User: The target is a tail fiber assembly protein from Enterobacterales.

Target sequence: MNYFYSGSTNAFYPEELREVYEMAGTWPDDAFKVEANIADKFMQTPPAGKWRIADGDGLPAWGDIPPLTHEQITANAMQQKTMLLAEASAVIGPLKDASDGGYIDDADRPKLIAWQKYRYDLTKVDPAKPVWPQKPTE

Starting minibinder: SKEEYEEEARRFLVELIRAMKAGDYEAIKRLIKELLEKARGVNPEFYEELKEFKDAGPDKFPNPDWLAKILLAVLRLYKYLAEEE

Computed backbone of the complex, before any changes:
């Protein structure tokens, strides 16, 4: 597969798609054909703590990942908090029903309590400065 | 027909490119879901490959490399459909 690279967009463009990008008006003016080994190297999963950047010559390189903005950190944490609350509620629901109905196994009582406390602690997590409670192991 | 599949593919590809440029993440998610539905029952290997795009997080949606991969997947799917089995 032949690829073009654009430093201005920091992206690779398959030659096969060129007409589609041109029809959409988004083929980069600075795109140039690159060797297959370069495309393969820089399209793979980046090394730890790195991501692809365009260097000063418009070529791909590995650079340090920039710090997330406060808005990005908050949004990621809000999404995580929502997911963890839903997971906790799914575990608690059947156990709570069994407890309320008087048929919960004695071995499950500590599990219900642990997950209820975990869910309560999750409600207190500040998405702007998240400190995550440890998920129950039981 | 072959021509109908090519036109449908082109329309789908252009919609994806425009949605990505506009930052319209809801449109991108909708288009990926439609792609998965079209791939269902065509070839299990295509479907499994395309599911990777469904699970991409928000950090992938503005990435042009990610867009190029899904556009290639669309082309492969419609080429397969157009060739008849």
């Amino acid at each position: 597969m032949n690829y073009f690279y654009s430093g201005s967009t920091n992206a690779f463009y398959p030659e096969e798609l060129r007409e589609v990008y041109e029809m959409a008006g988004t083929w980069p003016d600075d795109a140039f054909k690159v060797e297959a080994n370069i495309a393969d190297k820089f399209m793979q999963t980046p090394p730890a703590g790195k991501w692809r950047i365009a260097d000063g010559d418009g070529l791909p390189a590995w650079g340090d990942i920039p710090p997330l903005t406060h808005e990005q950190i908050t949004a990621n944490a809000m999404q995580q908090k929502t997911m963890l609350l839903a997971e906790a509620s799914a575990v608690i629901g059947p156990l709570k029903d069994a407890s309320d109905g008087g048929y919960i196994d004695d071995a499950d009582r500590p599990k219900l309590i642990a997950w209820q406390k975990y869910r309560y602690d999750l409600t207190k997590v500040d998405p702007a400065k998240p400190v995550w409670p440890q998920k129950p192991t039981e | 027909s072959k021509e109908e599949y090519e036109e449908e593919a082109r329309r789908f590809l252009v919609e994806l490119i425009r949605a990505m440029k506009a930052g319209d993440y809801e449109a991108i998610k909708r288009l990926i879901k439609e792609l998965l539905e079209k791939a269902r029952g065509v070839n299990p290997e295509f479907y499994e490959e395309l599911k990777e795009f469904k699970d991409a997080g928000p950090d992938k949606f503005p990435n042009p490399d990610w867009l190029a991969k899904i556009l290639l997947a669309v082309l492969r799917l419609y080429k397969y459909l157009a060739e008849e089995e």

Every effect on binding described here comes from computation rather than experiment, as does every structure.

In the binder's fourth helix, Asp65 forms a salt bridge with target Arg52 and a hydrogen bond to target Phe12's backbone, while Leu71 rests against target Leu17 and Tyr21. Does the Asp65→Arg, Leu71→Ile mutant show enhanced affinity over the starting design?

Reply: No, predicted affinity is greatly diminished, and the mutant cannot be placed reliably on the target. Arginine would face the positive charge of target Arg52, and isoleucine reshapes a hydrophobic contact, so either could be responsible. The starting design remains the parent sequence.

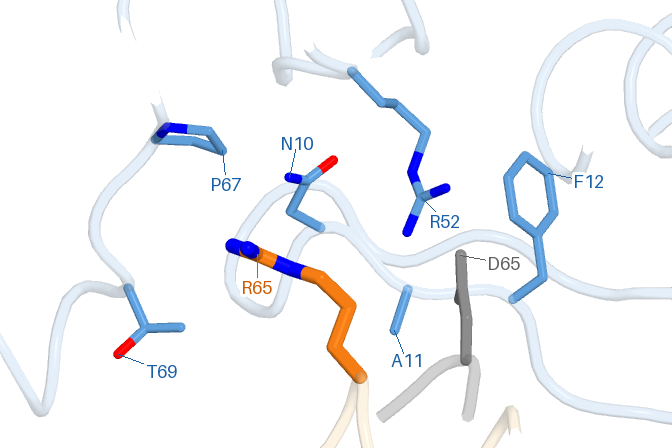
Binder Asp65→Arg near target Phe12 and Arg52, with the old side chain gray, the new one orange and target residues blue. Only one of the repeated predictions is pictured each time, with dashes for its possible hydrogen bonds; the discussion ignores those that don't recur across predictions.

User: Binder Leu72, also in the fourth helix, touches target Met1, Pro14 and Leu17. Judge the Leu72→Phe mutant: does binding drop?

Reply: Yes, it is predicted to drop, and no dependable binding arrangement emerges. Phenylalanine is still hydrophobic, so its rigid, bulky ring is probably a poor fit for this patch. The mutation is discarded.

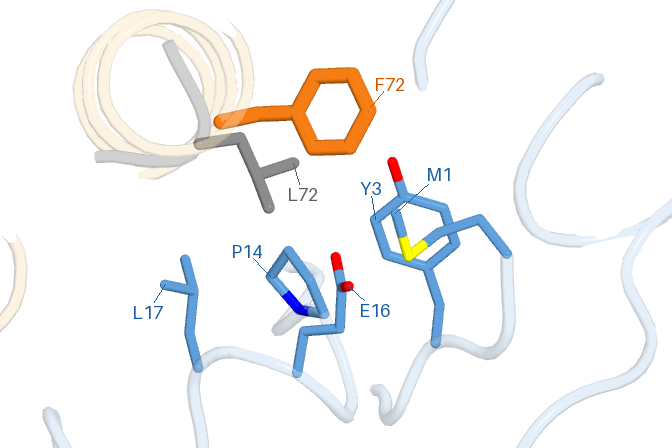
Binder Leu72→Phe beside target Met1, Pro14 and Leu17.

User: Binder Leu75 lies against target Glu16, and the binder's terminal Glu85 has no lasting contact. I'm worried Leu75→Lys with Glu85→Gln might wreck binding. Should I be?

Reply: No, the pair is predicted to enhance it. Lys75 touches target Glu16 and Leu17, while Gln85 stays free. Binder Val14 also gains contact with target Met23, and binder Leu72 with target Glu16. A positive side chain beside a glutamate is the likelier explanation, though neither mutation is tested alone. This mutant becomes the parent sequence.

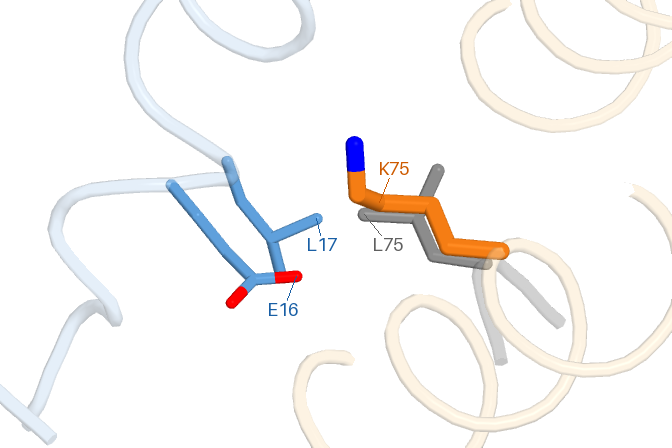
Binder Leu75→Lys with target Glu16 and Leu17.

User: Does Leu71→Arg, replacing the binder's contact with target Leu17 and Tyr21, strengthen binding?

Reply: No, modelled binding gets weaker, and the binder sits differently. Arg71 now hydrogen bonds to target Tyr3, pairs with target Asp40 and touches target Met43. These contacts apparently fail to compensate for leaving the hydrophobic site, so Leu71 stays.

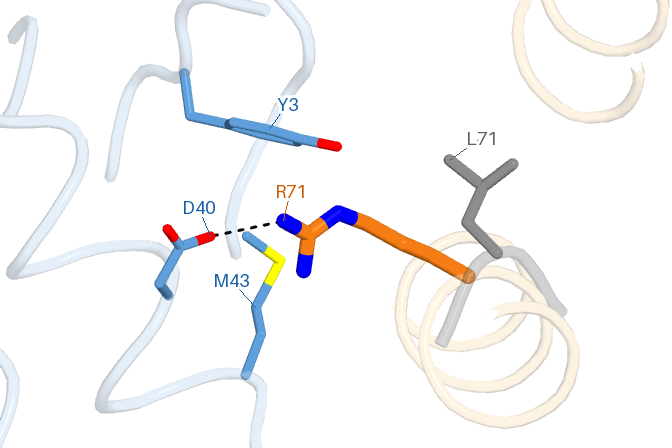
Binder Leu71→Arg with target Tyr3, Asp40 and Met43, the old binder laid onto the new pose.

User: In the binder's first helix, Leu13 touches target Val20, Val14 touches target Met23 and Ala24, and Ile17 touches target Val20, Tyr21, Ala24 and Thr26. Is combining Leu13→Thr, Val14→Ile and Ile17→Asp deleterious?

Reply: Yes, it is predicted to be severely deleterious, leaving no trustworthy model of the complex. Asp17 is the main suspect, since burying a charge against a largely nonpolar surface is costly, but the other mutations may contribute. None is kept.

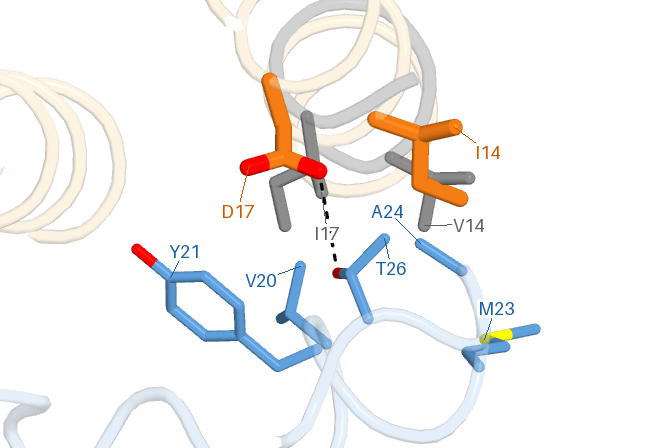
Binder Ile17→Asp and Val14→Ile near target Val20, Tyr21, Met23, Ala24 and Thr26.

User: Binder Arg18 hydrogen bonds to target Met23's backbone and touches target Ala24. Binder Asp65 holds target Phe12 and Arg52, and binder Leu72 meets target Met1, Pro14, Glu16 and Leu17. Does the Arg18→Asn, Asp65→Lys, Leu72→Phe mutant show enhanced affinity over the parent sequence?

Reply: No, computed affinity is sharply diminished, and the binder's placement is uncertain. Phe72 was already unfavorable alone. Lys65 may also repel target Arg52, and Asn18 may be too short for the backbone bond. The parent sequence stands.

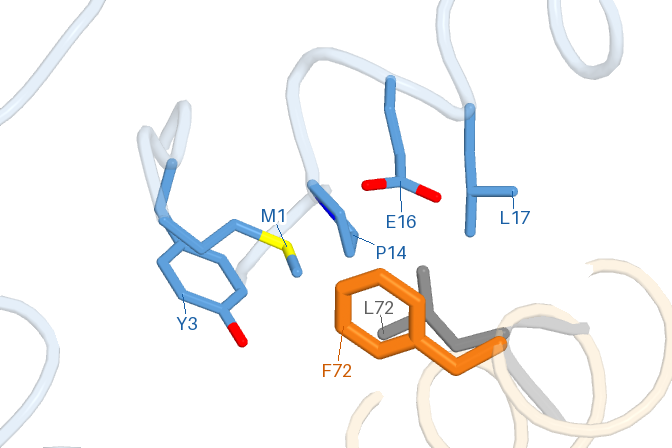
Binder Leu72→Phe near target Met1, Pro14, Glu16 and Leu17, with the mutant laid onto the earlier design's pose.

User: Binder Leu13 leans on target Val20. Judge the Leu13→Met mutant: does binding drop?

Reply: No, predicted binding climbs. Met13 still touches target Val20, while binder Lys75 gains a hydrogen bond to target Glu16's backbone and loses contact with target Leu17. Flexible methionine may let the helices settle more comfortably, though the contacts do not establish why. Met13 joins the parent sequence.

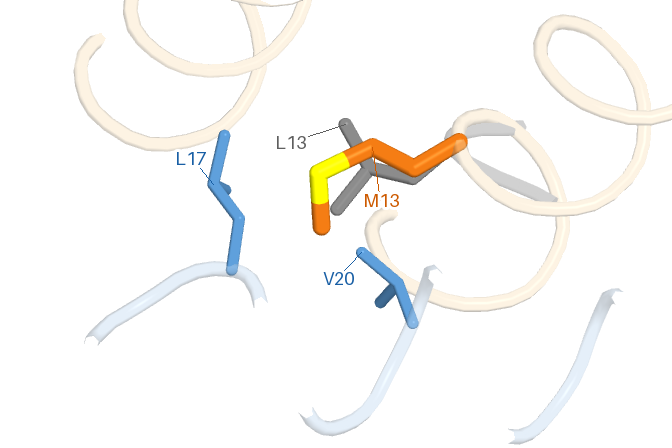
Binder Leu13→Met beside target Leu17 and Val20.

User: Binder Arg10, in the first helix, touches target Val20 and Met23. In a binder loop, Asn63 makes no steady contact and Pro64 touches target Ala11. Should I worry that Arg10→Lys, Asn63→Asp and Pro64→Lys might wreck binding?

Reply: No, together they are expected to enhance it. Lys10 keeps target Val20 and trades target Met23 for a salt bridge with target Glu19. Asp63 stays clear, Lys64 only grazes target Thr9, Asn10, Ala11 and Arg52, and binder Asp65 picks up target Met43. The salt bridge plausibly helps, but its share cannot be separated. All three are carried forward.

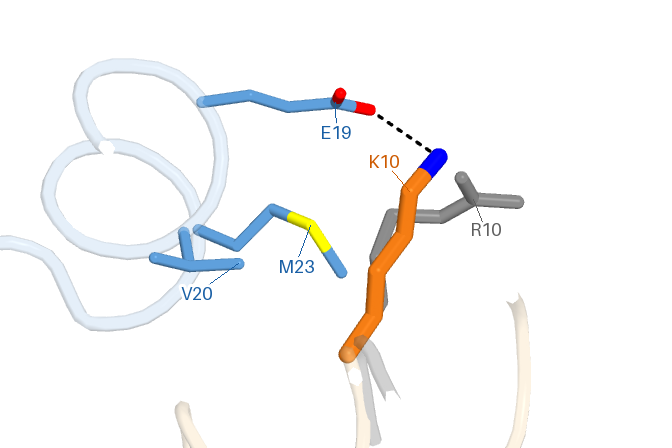
Binder Arg10→Lys with target Glu19, Val20 and Met23.

User: Binder Lys10 now engages target Glu19 and Val20, binder Ile17 covers target Val20, Tyr21, Ala24 and Thr26, and binder Asp65 meets target Phe12, Met43 and Arg52. Do Lys10→His, Ile17→Phe and Asp65→Val together strengthen binding?

Reply: No, predicted binding gets much weaker, with no credible docked structure. His10 and Val65 would probably forfeit their salt bridges, and Phe17 may crowd its site. The blame cannot be divided, and all are rejected.

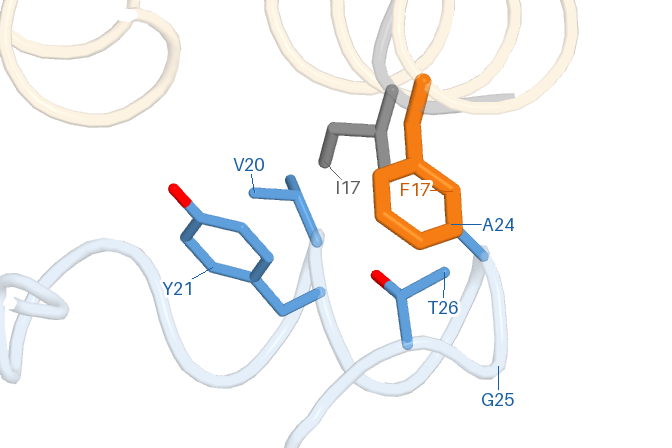
Binder Ile17→Phe near target Val20, Tyr21, Ala24 and Thr26, with the mutant laid onto the earlier design's pose.

User: Binder Val14 touches target Val20, Met23 and Ala24, and binder Arg18 holds target Met23's backbone and touches target Ala24. Binder Lys75 has a salt bridge and a backbone hydrogen bond with target Glu16. Is the Val14→Thr, Arg18→Lys, Lys75→Arg mutant deleterious?

Reply: Yes, it is deleterious in the predictions. Thr14 and Lys18 each retain only target Ala24, and binder Lys10 loses target Val20. Arg75 preserves the interactions with target Glu16, which suggests the damage lies in the first helix's looser grip. The parent sequence is unchanged.

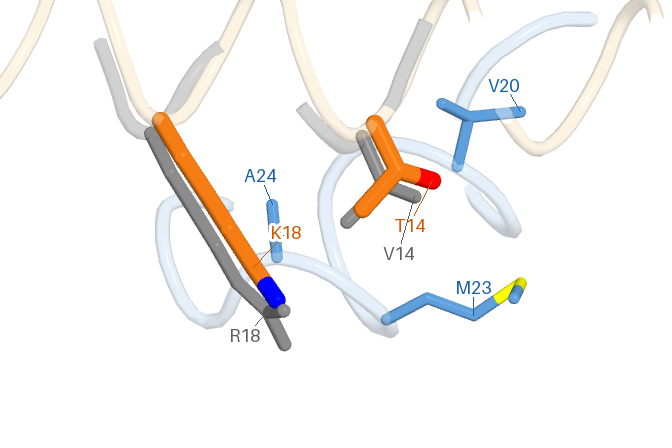
Binder Val14→Thr and Arg18→Lys beside target Val20, Met23 and Ala24.

User: Binder Lys10 meets target Glu19 and Val20, binder Val14 meets target Val20, Met23 and Ala24, and binder Leu67, in the fourth helix, brushes target Tyr21. Does the Lys10→Thr, Val14→Ala, Leu67→Phe mutant show enhanced affinity?

Reply: No, modelled affinity is strongly diminished. Thr10 touches target Met23 but has no salt bridge, Ala14 scarcely reaches target Val20 and Ala24, and Phe67 still only brushes target Tyr21. Binder Arg18 loses its backbone bond. Binder Lys64 settles onto target Thr9 and Ala11, apparently too little to offset the first helix's losses. Nothing is retained.

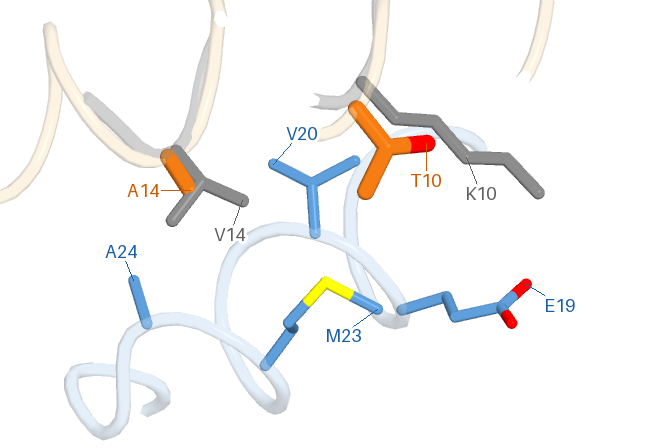
Binder Val14→Ala and Lys10→Thr with target Glu19, Val20, Met23 and Ala24.

User: Binder Leu71 still rests against target Leu17 and Tyr21. Judge Leu71→Ile on its own: does binding drop?

Reply: Yes, predicted binding drops steeply. Ile71 keeps target Leu17 but loses target Tyr21, and binder Lys10 slips off target Val20. Isoleucine branches closer to the backbone, so this site seems to need leucine's shape as well as its hydrophobicity. Leu71 stays. This also means the first mutant's result cannot be pinned on Arg65.

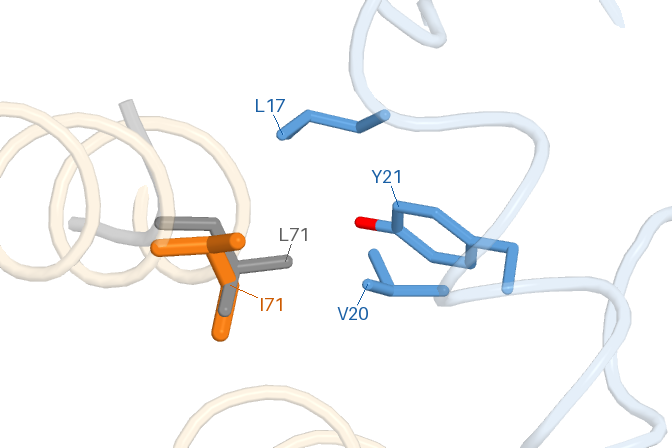
Binder Leu71→Ile beside target Leu17, Val20 and Tyr21.

User: Binder Asp65 meets target Phe12, Met43 and Arg52, binder Leu72 meets target Met1, Pro14, Glu16 and Leu17, and binder Lys75 pairs with target Glu16. I'm worried Asp65→Asn, Leu72→Tyr and Lys75→His might wreck binding. Should I be?

Reply: Yes, binding is predicted to worsen greatly, and the complex cannot be modelled with confidence. Asparagine and mostly neutral histidine would give up salt bridges, while tyrosine brings a ring where phenylalanine was unfavorable. Any could matter, and none is adopted.

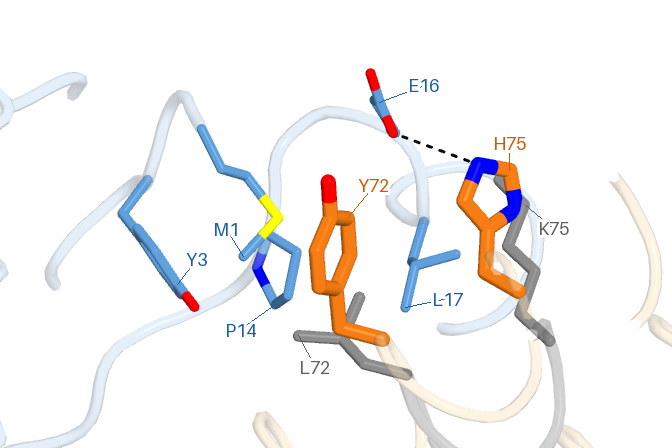
Binder Leu72→Tyr and Lys75→His near target Met1, Pro14, Glu16 and Leu17.

User: Binder Lys10 engages target Glu19 and Val20, binder Met13 touches target Val20, and binder Leu71 touches target Leu17 and Tyr21. Do Lys10→Arg, Met13→Gln and Leu71→Gln together strengthen binding?

Reply: No, computed binding gets far weaker, without a reliable placement. Earlier parent sequences accommodated Arg10, so the likelier cause is putting polar glutamines against a hydrophobic surface. The parent sequence stays as it is.

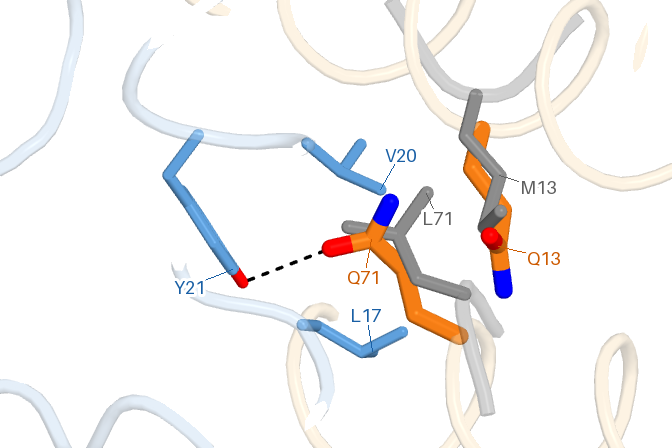
Binder Leu71→Gln and Met13→Gln near target Leu17, Val20 and Tyr21.

User: Binder Lys10 contacts target Glu19 and Val20, binder Arg18 contacts target Met23's backbone and Ala24, and binder Leu67 skims target Tyr21. Is combining Lys10→Gln, Arg18→Tyr and Leu67→Ala deleterious?

Reply: Yes, highly deleterious by prediction. Gln10 touches target Met23 without a salt bridge, Tyr18 touches target Ala24 and bonds to its backbone instead, and Ala67 has no stable contact. Binder Val14 loses target Val20 and Met23, though binder Lys64 gains target Ala11. The first helix again seems less well seated, and the mutant is set aside.

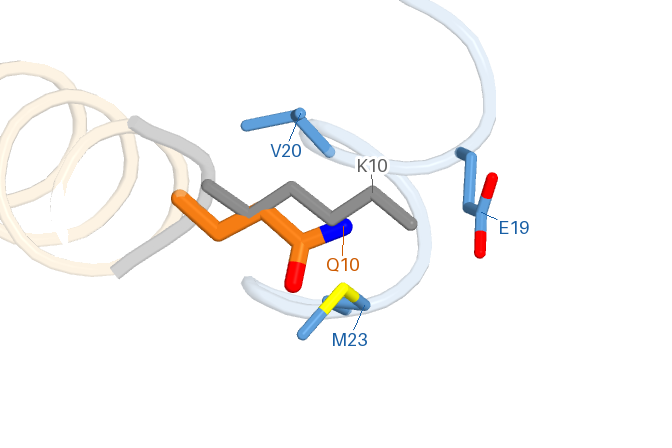
Binder Lys10→Gln with target Glu19, Val20 and Met23.

User: Binder Ala68, in the fourth helix, touches target Pro14. Binder Ala9 and Leu77, in the first and fourth helices, make no lasting target contact. Does the Ala9→Gly, Ala68→Gly, Leu77→Phe mutant show enhanced affinity?

Reply: Yes, predicted affinity is enhanced. Gly68 only lightly meets target Pro14, Leu17 and Tyr21, while Gly9 and Phe77 remain out of contact. Removing a methyl group might allow a closer approach, but glycine usually destabilizes helices, and the contacts do not explain the gain. All three enter the parent sequence.

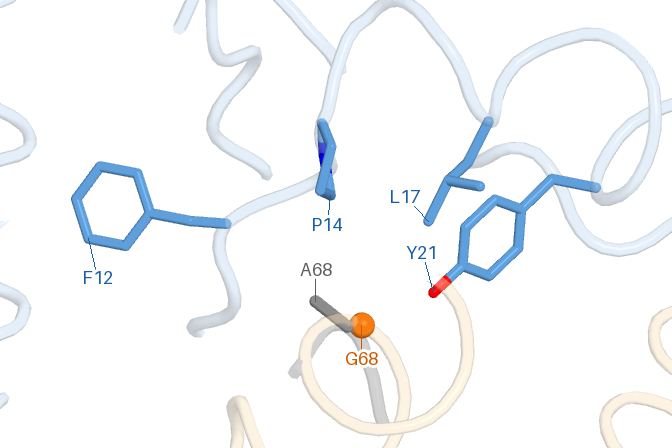
Binder Ala68→Gly near target Phe12, Pro14, Leu17 and Tyr21.

User: Which design is best overall?

Reply: That last mutant, with a confidently modelled interface and far better predicted binding than the start. It carries Ala9→Gly, Arg10→Lys, Leu13→Met, Asn63→Asp, Pro64→Lys, Ala68→Gly, Leu75→Lys, Leu77→Phe and Glu85→Gln.

Final sequence: SKEEYEEEGKRFMVELIRAMKAGDYEAIKRLIKELLEKARGVNPEFYEELKEFKDAGPDKFPDKDWLGKILLAVKRFYKYLAEEQ

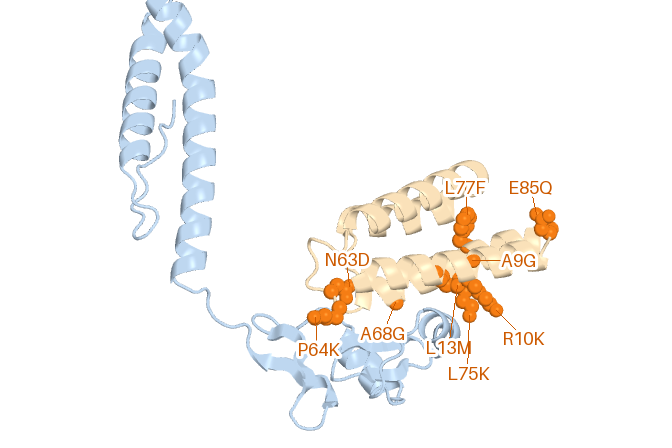
The whole final complex, with the target pale blue, the binder pale orange and side chains that differ from the start as orange spheres.

User: What does this target want from a binder?

Reply: The predictions favor nonaromatic hydrophobic side chains from the first and fourth helices. Binder Met13, Val14 and Ile17 cover the surface around target Val20 and Ala24, binder Leu71 spans target Leu17 and Tyr21, and binder Leu72 fits among target Met1, Pro14 and Leu17. Single mutations support methionine at binder position 13 and leucine at 71 and 72.

Around that core, the models favor complementary charges: binder Lys10 for target Glu19, binder Lys75 for target Glu16, and binder Asp65 for target Arg52 and the Phe12 backbone. Binder Arg18 holds target Met23's backbone, and binder Lys21 rests on target Thr26. These preferences are less certain, because the first four positions change only alongside others and Lys21 is never varied.

The predictions argue against isoleucine or arginine at binder position 71 and aromatic rings at 72. More tentatively, they disfavor polar residues in the hydrophobic core, a smaller side chain at binder position 14, and giving up the surrounding salt bridges.